Scientist: The target is orotate phosphoribosyltransferase from Pseudomonadota: MKSKNFNNDSKRISAELSSYYIAEATARAILDSKSFLIHTEKPFRLTSGLLAPFYINCRQILSHPQARGIIANGLANIIKPLNTNMVAGGVTAGVPYATMVADRLDLPLVYVRGEPKEHGTGAQIEGGRVVGQQIVLVEDLVTTGKSIINFSKILRDEGAIIDNVVVMFTRPTDDAVSKIENLGIRLSSLCDLKVLLRIALEDGVANKNQLKEVYSFLEDPRGWSLANDK

The starting minibinder is: SLEKFKERIRDYAKRARKRGVSEDEIIKTIEKFATVFYFAQMKNPKKRKEALKKLREYFKDDPEMLKVIEELEKE

Predicted starting complex, target first:
Amino acid sequence: MKSKNFNNDSKRISAELSSYYIAEATARAILDSKSFLIHTEKPFRLTSGLLAPFYINCRQILSHPQARGIIANGLANIIKPLNTNMVAGGVTAGVPYATMVADRLDLPLVYVRGEPKEHGTGAQIEGGRVVGQQIVLVEDLVTTGKSIINFSKILRDEGAIIDNVVVMFTRPTDDAVSKIENLGIRLSSLCDLKVLLRIALEDGVANKNQLKEVYSFLEDPRGWSLANDK
Amino acid sequence: SLEKFKERIRDYAKRARKRGVSEDEIIKTIEKFATVFYFAQMKNPKKRKEALKKLREYFKDDPEMLKVIEELEKE
Repeated sequence: MKSKNFNNDSKRISAELSSYYIAEATARAILDSKSFLIHTEKPFRLTSGLLAPFYINCRQILSHPQARGIIANGLANIIKPLNTNMVAGGVTAGVPYATMVADRLDLPLVYVRGEPKEHGTGAQIEGGRVVGQQIVLVEDLVTTGKSIINFSKILRDEGAIIDNVVVMFTRPTDDAVSKIENLGIRLSSLCDLKVLLRIALEDGVANKNQLKEVYSFLEDPRGWSLANDK
Repeated sequence: SLEKFKERIRDYAKRARKRGVSEDEIIKTIEKFATVFYFAQMKNPKKRKEALKKLREYFKDDPEMLKVIEELEKE
């Protein structure tokens, strides 16, 4: 049994099945660590001032060794076939996950600041030189994509090659997806909100009425917030 | 189809976790499932039968994989 076509097709099937498993395992890790909460009757007040029926705190996952281990394994499994030779973490929340991935894959690690240091060289990149390196940027979650775009630009300005960004969880806007793709960056995630909500329903963390409210919010966040403010 | 086969993956993973199988070993087993699924979907029946026969011999000591091969042959 051989041929390059067999290897490519078998690897595609393997990647799809592994990605399916990883997505559900990640969703359960998020739910079991209480890192995703649904409150439709007493909604969360976001920093924007809008009300939302759910909240996700990816930083809380770090305090749960089993949950963070599942996620680090998932990130490493996605990154391993990309043939990258360095991992980068975005300060602050991306650095722990990038570190756990780099350790699992025995790869060099750097981290990148959104702002220069006030002292020293003013460097935004720590850990080593990035010139000519094929780097995967790791983050915990994506919404607007602003952090990913900023970190990728900083790394590229120093001569890094950034073709892939890998994150634990994504809820990107259509605008964010377009901007990231226009930079020549493939965004991959372990889990998205659709999978998370499906698993939340299956596991009894949420009921159908709560999911209805969440999807109503996603279709019109400002309208949902206005209707539910009081 | 691959979508139906995902349900077998979910069922396997649930049992494997209950038995304490590591995440790394679960992923490795999923790769084996992918190999079997690929050959079970070959369009040429003679090549498909030959490939599955070789896979049964390779996995002869793996009851889980033998069960998967048998189920895919019935489809």

All structures and binding outcomes here are computed, not measured.

Were the binder to carry Phe5 to Met, how would it fare?

Colleague: The start has no reliable pose, so Phe5's contacts are unknown. The mutant is predicted to fare better and becomes the running best. Met5, in the first helix, rests against target Leu17, where its flexible nonpolar chain may fit more easily than a ring.

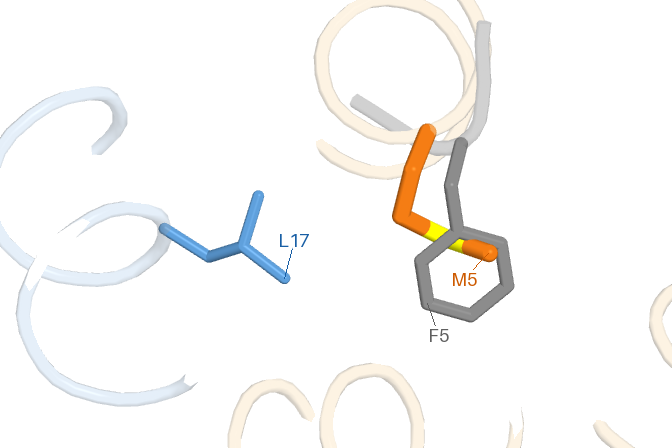
Phe5 to Met, with the old side chain gray, the new one orange and target Leu17 blue. Only one of the repeated predictions is pictured each time, with dashes for its possible hydrogen bonds; the text follows the consensus of the predictions, so the two can differ.

Scientist: Binder Leu2 lies against target Glu16 and Leu17. Does Leu2 to Arg enhance modelled binding?

Colleague: No, predicted binding falls. Arg2 forms a salt bridge with Glu16 but leaves Leu17. Binder Lys6 loses its own bridge to Glu16, and binder Phe37 parts from target Ile13. The new bridge probably just replaces an old one, at the cost of packing.

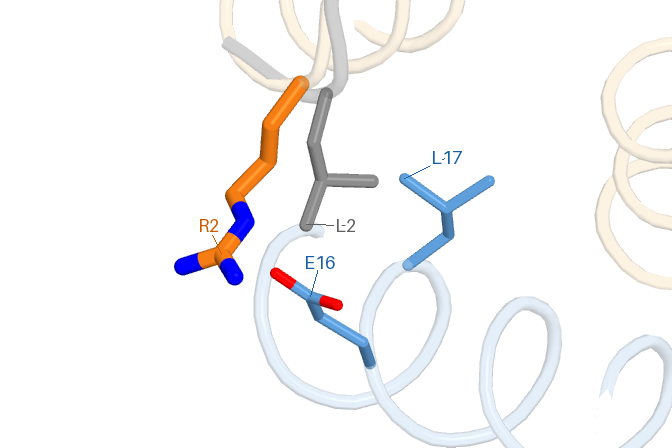
Leu2 to Arg, beside target Glu16 and Leu17.

Scientist: In the binder's second helix, Ile27 meets target Tyr21. Is the Ile27 to Gln mutant predicted to bind worse?

Colleague: Yes, far worse in the prediction. No dependable pose emerges, perhaps because a polar amide poorly replaces hydrocarbon against that ring.

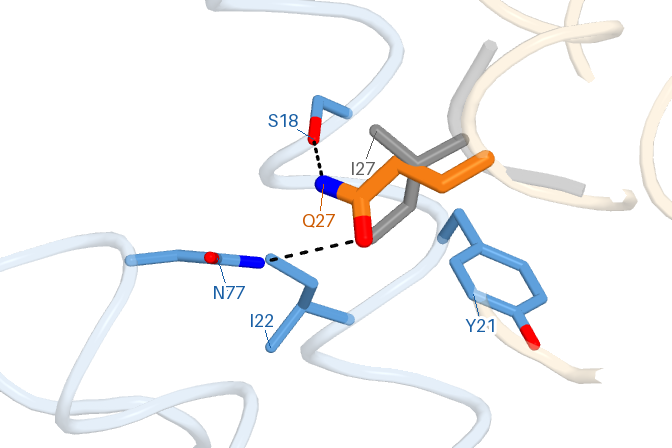
Ile27 to Gln, with target Ser18, Tyr21, Ile22 and Asn77.

Scientist: How would you characterise the combined impact of Leu2 to Met, Arg17 to Leu and Glu23 to Met?

Colleague: Beforehand, binder Leu2 touches target Glu16 and Leu17, binder Arg17 grazes target Tyr21 and Ile70, and binder Glu23 hydrogen-bonds to Tyr21 and leans on Ile70. The modelled bound state is stabilised, and all three substitutions enter the running best. Met2 keeps both partners, the binder's new Leu17 makes no lasting contact, and Met23 lies across target Tyr21, Ile70 and Asn73. That broader packing may help, but no substitution can be credited alone.

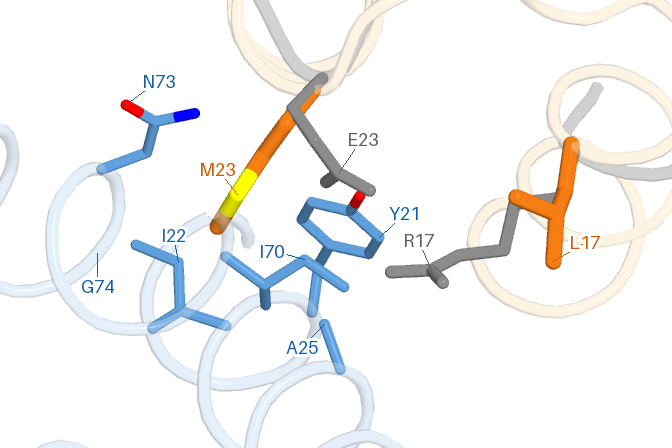
Glu23 to Met and Arg17 to Leu, with target residues including Tyr21, Ile70 and Asn73.

Scientist: Binder Thr35 sits against target Phe6. Is computed binding preserved, improved or reduced following Thr35 to Glu?

Colleague: It is predicted to be roughly preserved, so Thr35 stays. Glu35 only brushes target Phe6 and Ser10, suggesting this position carries little of the interface.

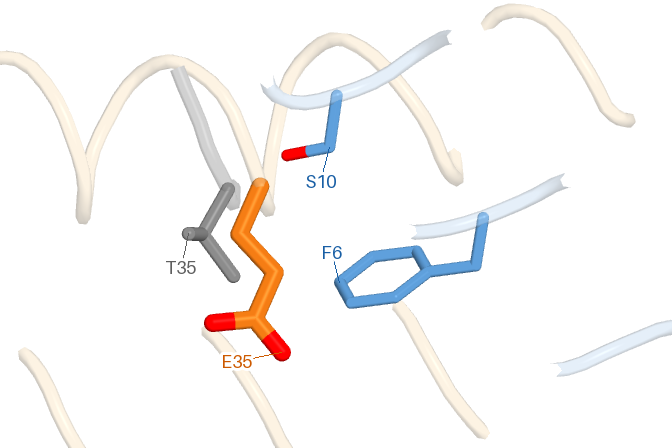
Thr35 to Glu, near target Phe6 and Ser10.

Scientist: Binder Ile27 now touches target Tyr21, Ile22 and Asn77. Is Ile27 to Gln bad news in this background?

Colleague: Yes, very bad news for predicted binding. Gln27 hydrogen-bonds to target Ser14 and Asn77, but the old packing goes, as does binder Arg10's salt bridge with target Glu202. Hydrogen bonds apparently cannot repay the lost nonpolar contact.

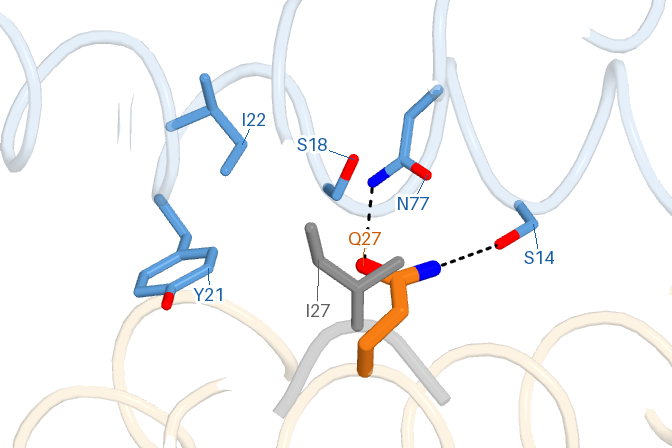
Ile27 to Gln, with target Ser14, Ser18, Tyr21, Ile22 and Asn77.

Scientist: Binder Lys14 has no stable contact with the target. How would Lys14 to Arg fare against the running best?

Colleague: Likely on par, the prediction says, and Lys14 remains. Arg14 finds no partner either and keeps the same charge, so presumably little changes.

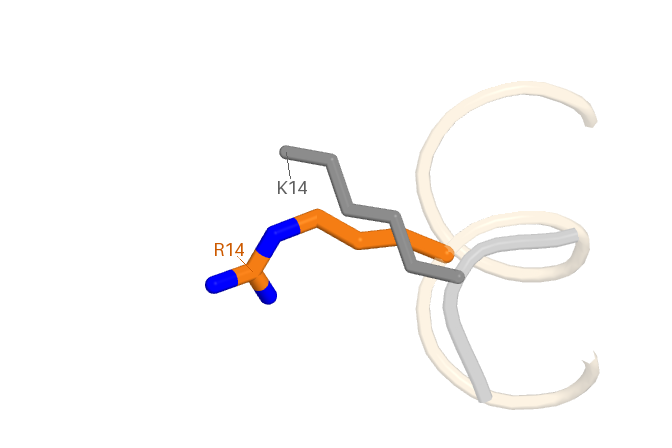
Lys14 to Arg, with no target residue close enough to draw.

Scientist: Binder Met2 covers target Glu16 and Leu17. Does Met2 to Glu enhance predicted binding?

Colleague: No, computed binding drops sharply, and no trustworthy pose remains. A carboxylate would plausibly repel Glu16 while offering Leu17 little.

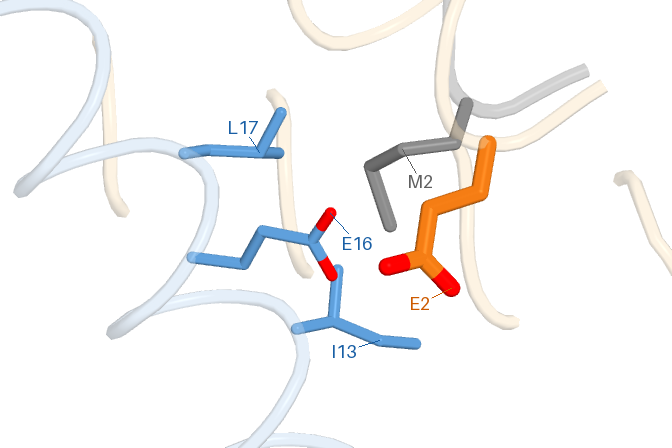
Met2 to Glu, overlaid on the earlier pose with target Ile13, Glu16 and Leu17.

Scientist: At that same spot, is the Met2 to Ser mutant predicted to bind worse?

Colleague: Yes, it is expected to. Ser2 hydrogen-bonds to target Glu16 but seems too short to reach target Leu17. Like arginine, it trades nonpolar packing for a polar contact.

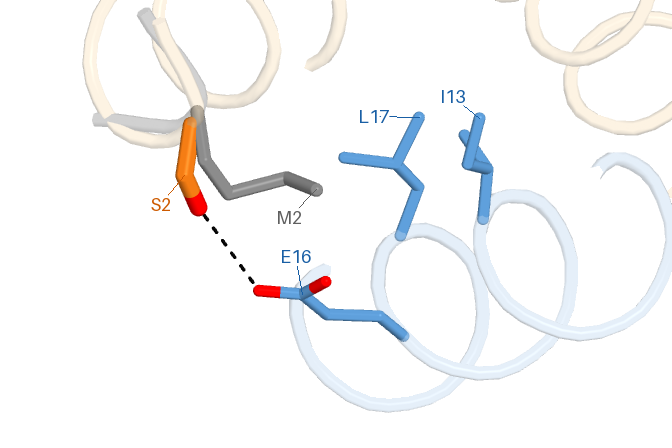
Met2 to Ser, beside target Ile13, Glu16 and Leu17.

Scientist: What do Met23 to Glu, Ala34 to Leu and Thr35 to Leu together do to the bound state?

Colleague: In the running best, Met23 touches target Tyr21, Ile70 and Asn73, Ala34 nestles against target Ile13 and Ser14, and Thr35 meets target Phe6. The modelled complex is greatly destabilised, with no convincing pose. Leucine may crowd alanine's space, and glutamate may sacrifice packing, but the three effects cannot be separated.

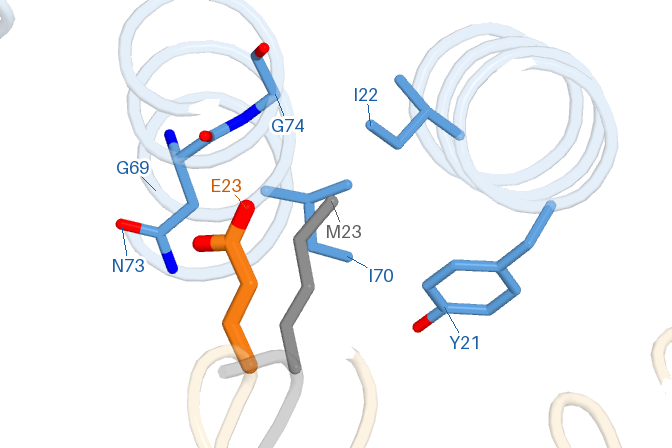
Met23 to Glu, overlaid on the earlier pose with target residues including Tyr21, Ile70 and Asn73.

Scientist: Binder Ile26 also rests on target Tyr21. Does Ile26 to Thr preserve, improve or reduce modelled binding?

Colleague: Predicted binding is much reduced. Thr26 still touches Tyr21, but the pose shifts, and binder Met2 and Met5 both leave target Leu17. Isoleucine's nonpolar bulk may help seat the whole binder.

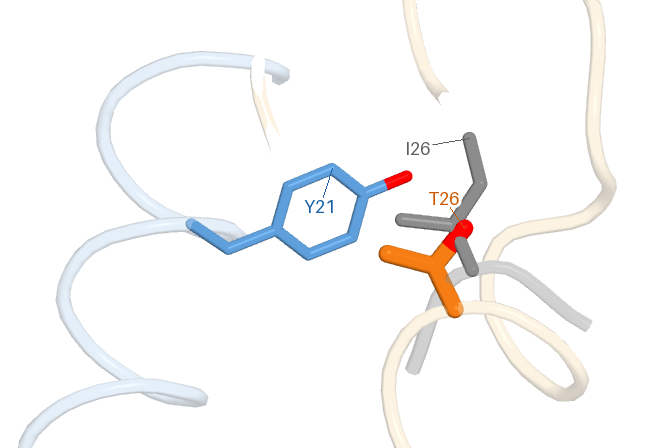
Ile26 to Thr, beside target Tyr21.

Scientist: Ser22, in a loop of the binder, has no lasting target contact. Is Ser22 to Gly bad news?

Colleague: No, neither good nor bad in the prediction, so Ser22 stays. Gly22 finds no regular partner either, and this position presumably has no packing to lose.

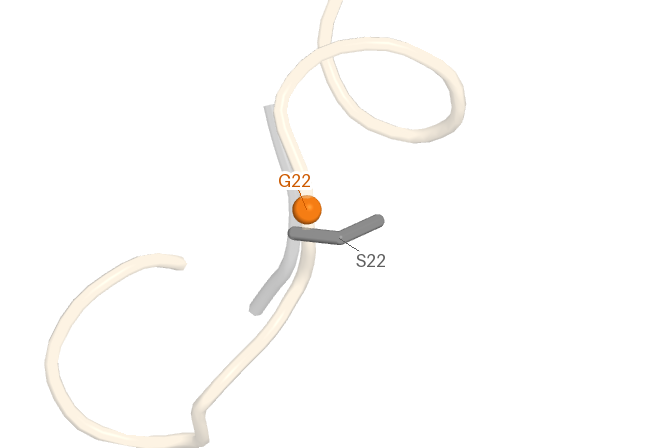
Ser22 to Gly, with no target residue close enough to draw.

Scientist: Next door, binder Met23 meets target Tyr21, Ile70 and Asn73. How would Met23 to Gly fare against the running best?

Colleague: Binding is predicted to weaken. Gly23 merely skims Tyr21, and binder Ile27 loses target Asn77. The missing side chain probably costs packing, and glycine may also loosen the helix.

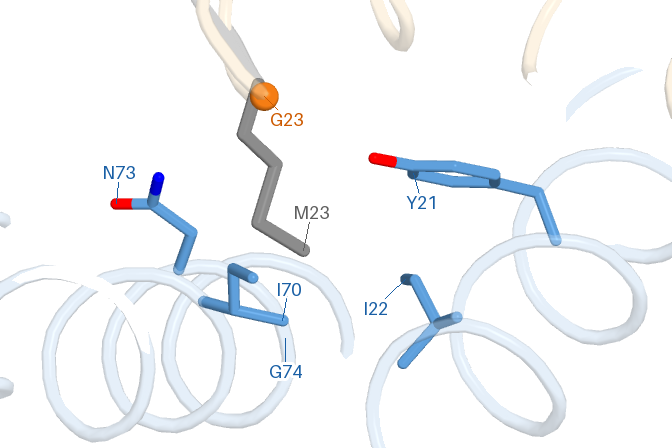
Met23 to Gly, with target residues including Tyr21, Ile70 and Asn73.

Scientist: Does Met23 to Thr, facing target Tyr21, Ile70 and Asn73, enhance computed binding?

Colleague: No, predicted binding is far weaker. Thr23 keeps only Asn73, probably lacking the reach for the other two. The contacts do not explain why it fares worse than glycine.

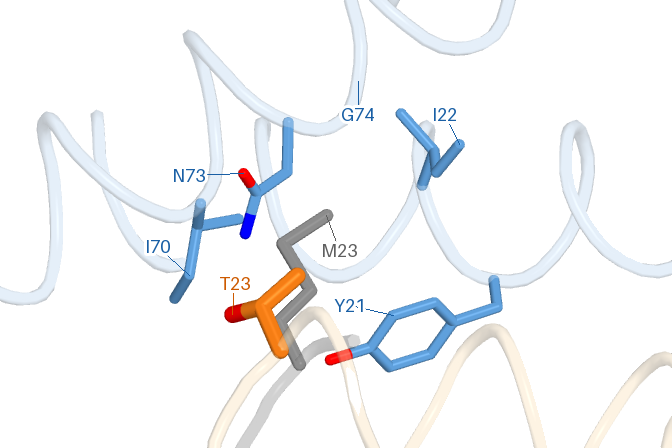
Met23 to Thr, with target residues including Tyr21, Ile70 and Asn73.

Scientist: Is a mutant with Lys6 to Arg, Asp24 to Lys and Ile27 to Lys predicted to bind worse?

Colleague: Lys6 forms a salt bridge with target Glu16 and lies along target Tyr20, Asp24 grazes target Asn73, and Ile27 touches target Tyr21, Ile22 and Asn77. The mutant is predicted to bind far worse, without a reliable pose. A charge at position 27 is a plausible cause, given the glutamine results, though it is not isolated here.

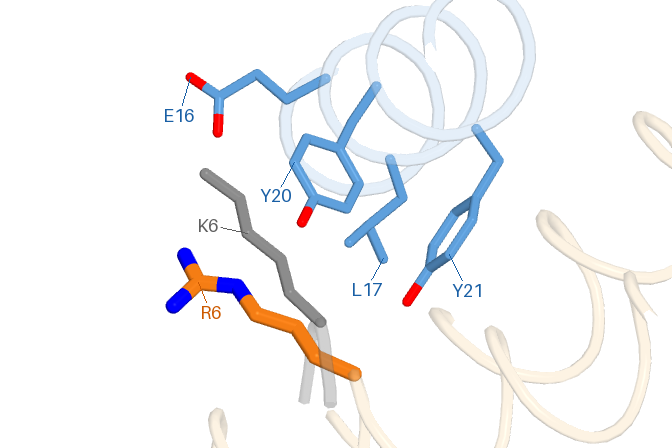
Lys6 to Arg, with target Glu16, Leu17, Tyr20 and Tyr21.

Scientist: Binder Glu31 just brushes target Ser14. How would you characterise the impact of Glu31 to Lys?

Colleague: The computed bound state is stabilised, making this the running best. Lys31 lightly touches target Ser14, Ser18 and Asn77, while binder Tyr38 gains contact with target Ser10. The second helix may sit better, but such faint contacts do not settle the reason.

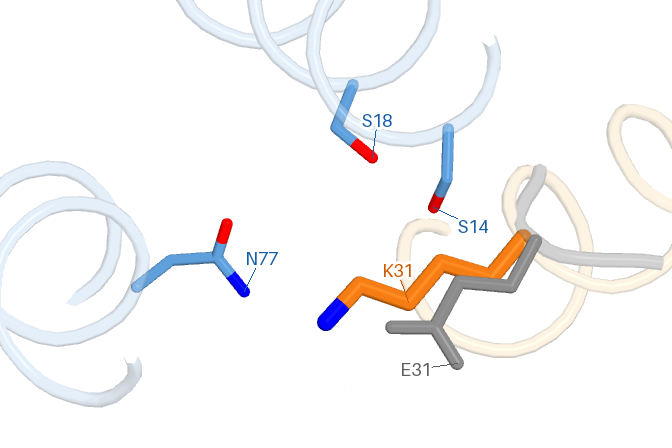
Glu31 to Lys, near target Ser14, Ser18 and Asn77.

Scientist: Which design is best overall?

Colleague: That one, which combines Leu2 to Met, Phe5 to Met, Arg17 to Leu, Glu23 to Met and Glu31 to Lys. It has a confidently modelled interface and is predicted to bind far better than the start.

Its sequence is: SMEKMKERIRDYAKRALKRGVSMDEIIKTIKKFATVFYFAQMKNPKKRKEALKKLREYFKDDPEMLKVIEELEKE

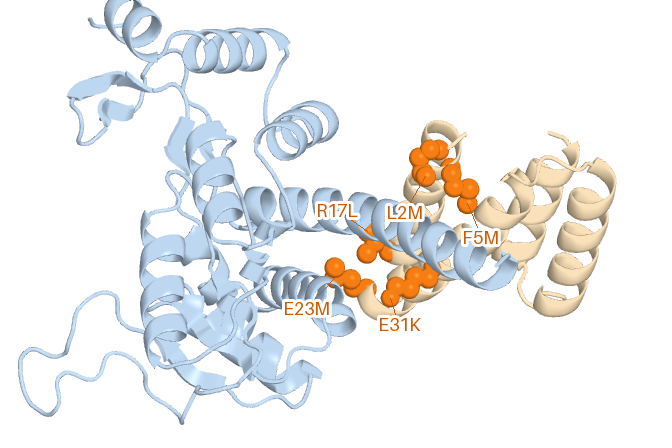
The final complex, with the target pale blue, the binder pale orange and side chains that differ from the start as orange spheres.

Scientist: What does this target want from a binder?

Colleague: The predictions favor nonpolar cover along the target helix bearing Ile13, Leu17 and Tyr21. Binder Met2, Met5, Ile9 and Ile30 surround target Leu17, while a long Met23 joins Ile26 and Ile27 around target Tyr21. Binder Ala34, Phe37 and Tyr38 meet target Ile13, and binder Tyr38 and Phe39 meet target Phe6. Positive side chains flank this strip, with binder Lys6 pairing with target Glu16, and binder Arg10 with target Glu24 and Glu202, though neither is tested alone.

The predictions also prefer lysine to glutamate at binder position 31 and tolerate the single substitutions at 14, 22 and 35. They argue against small, polar or charged replacements at 2, 23, 26 and 27, even ones that add a hydrogen bond or salt bridge.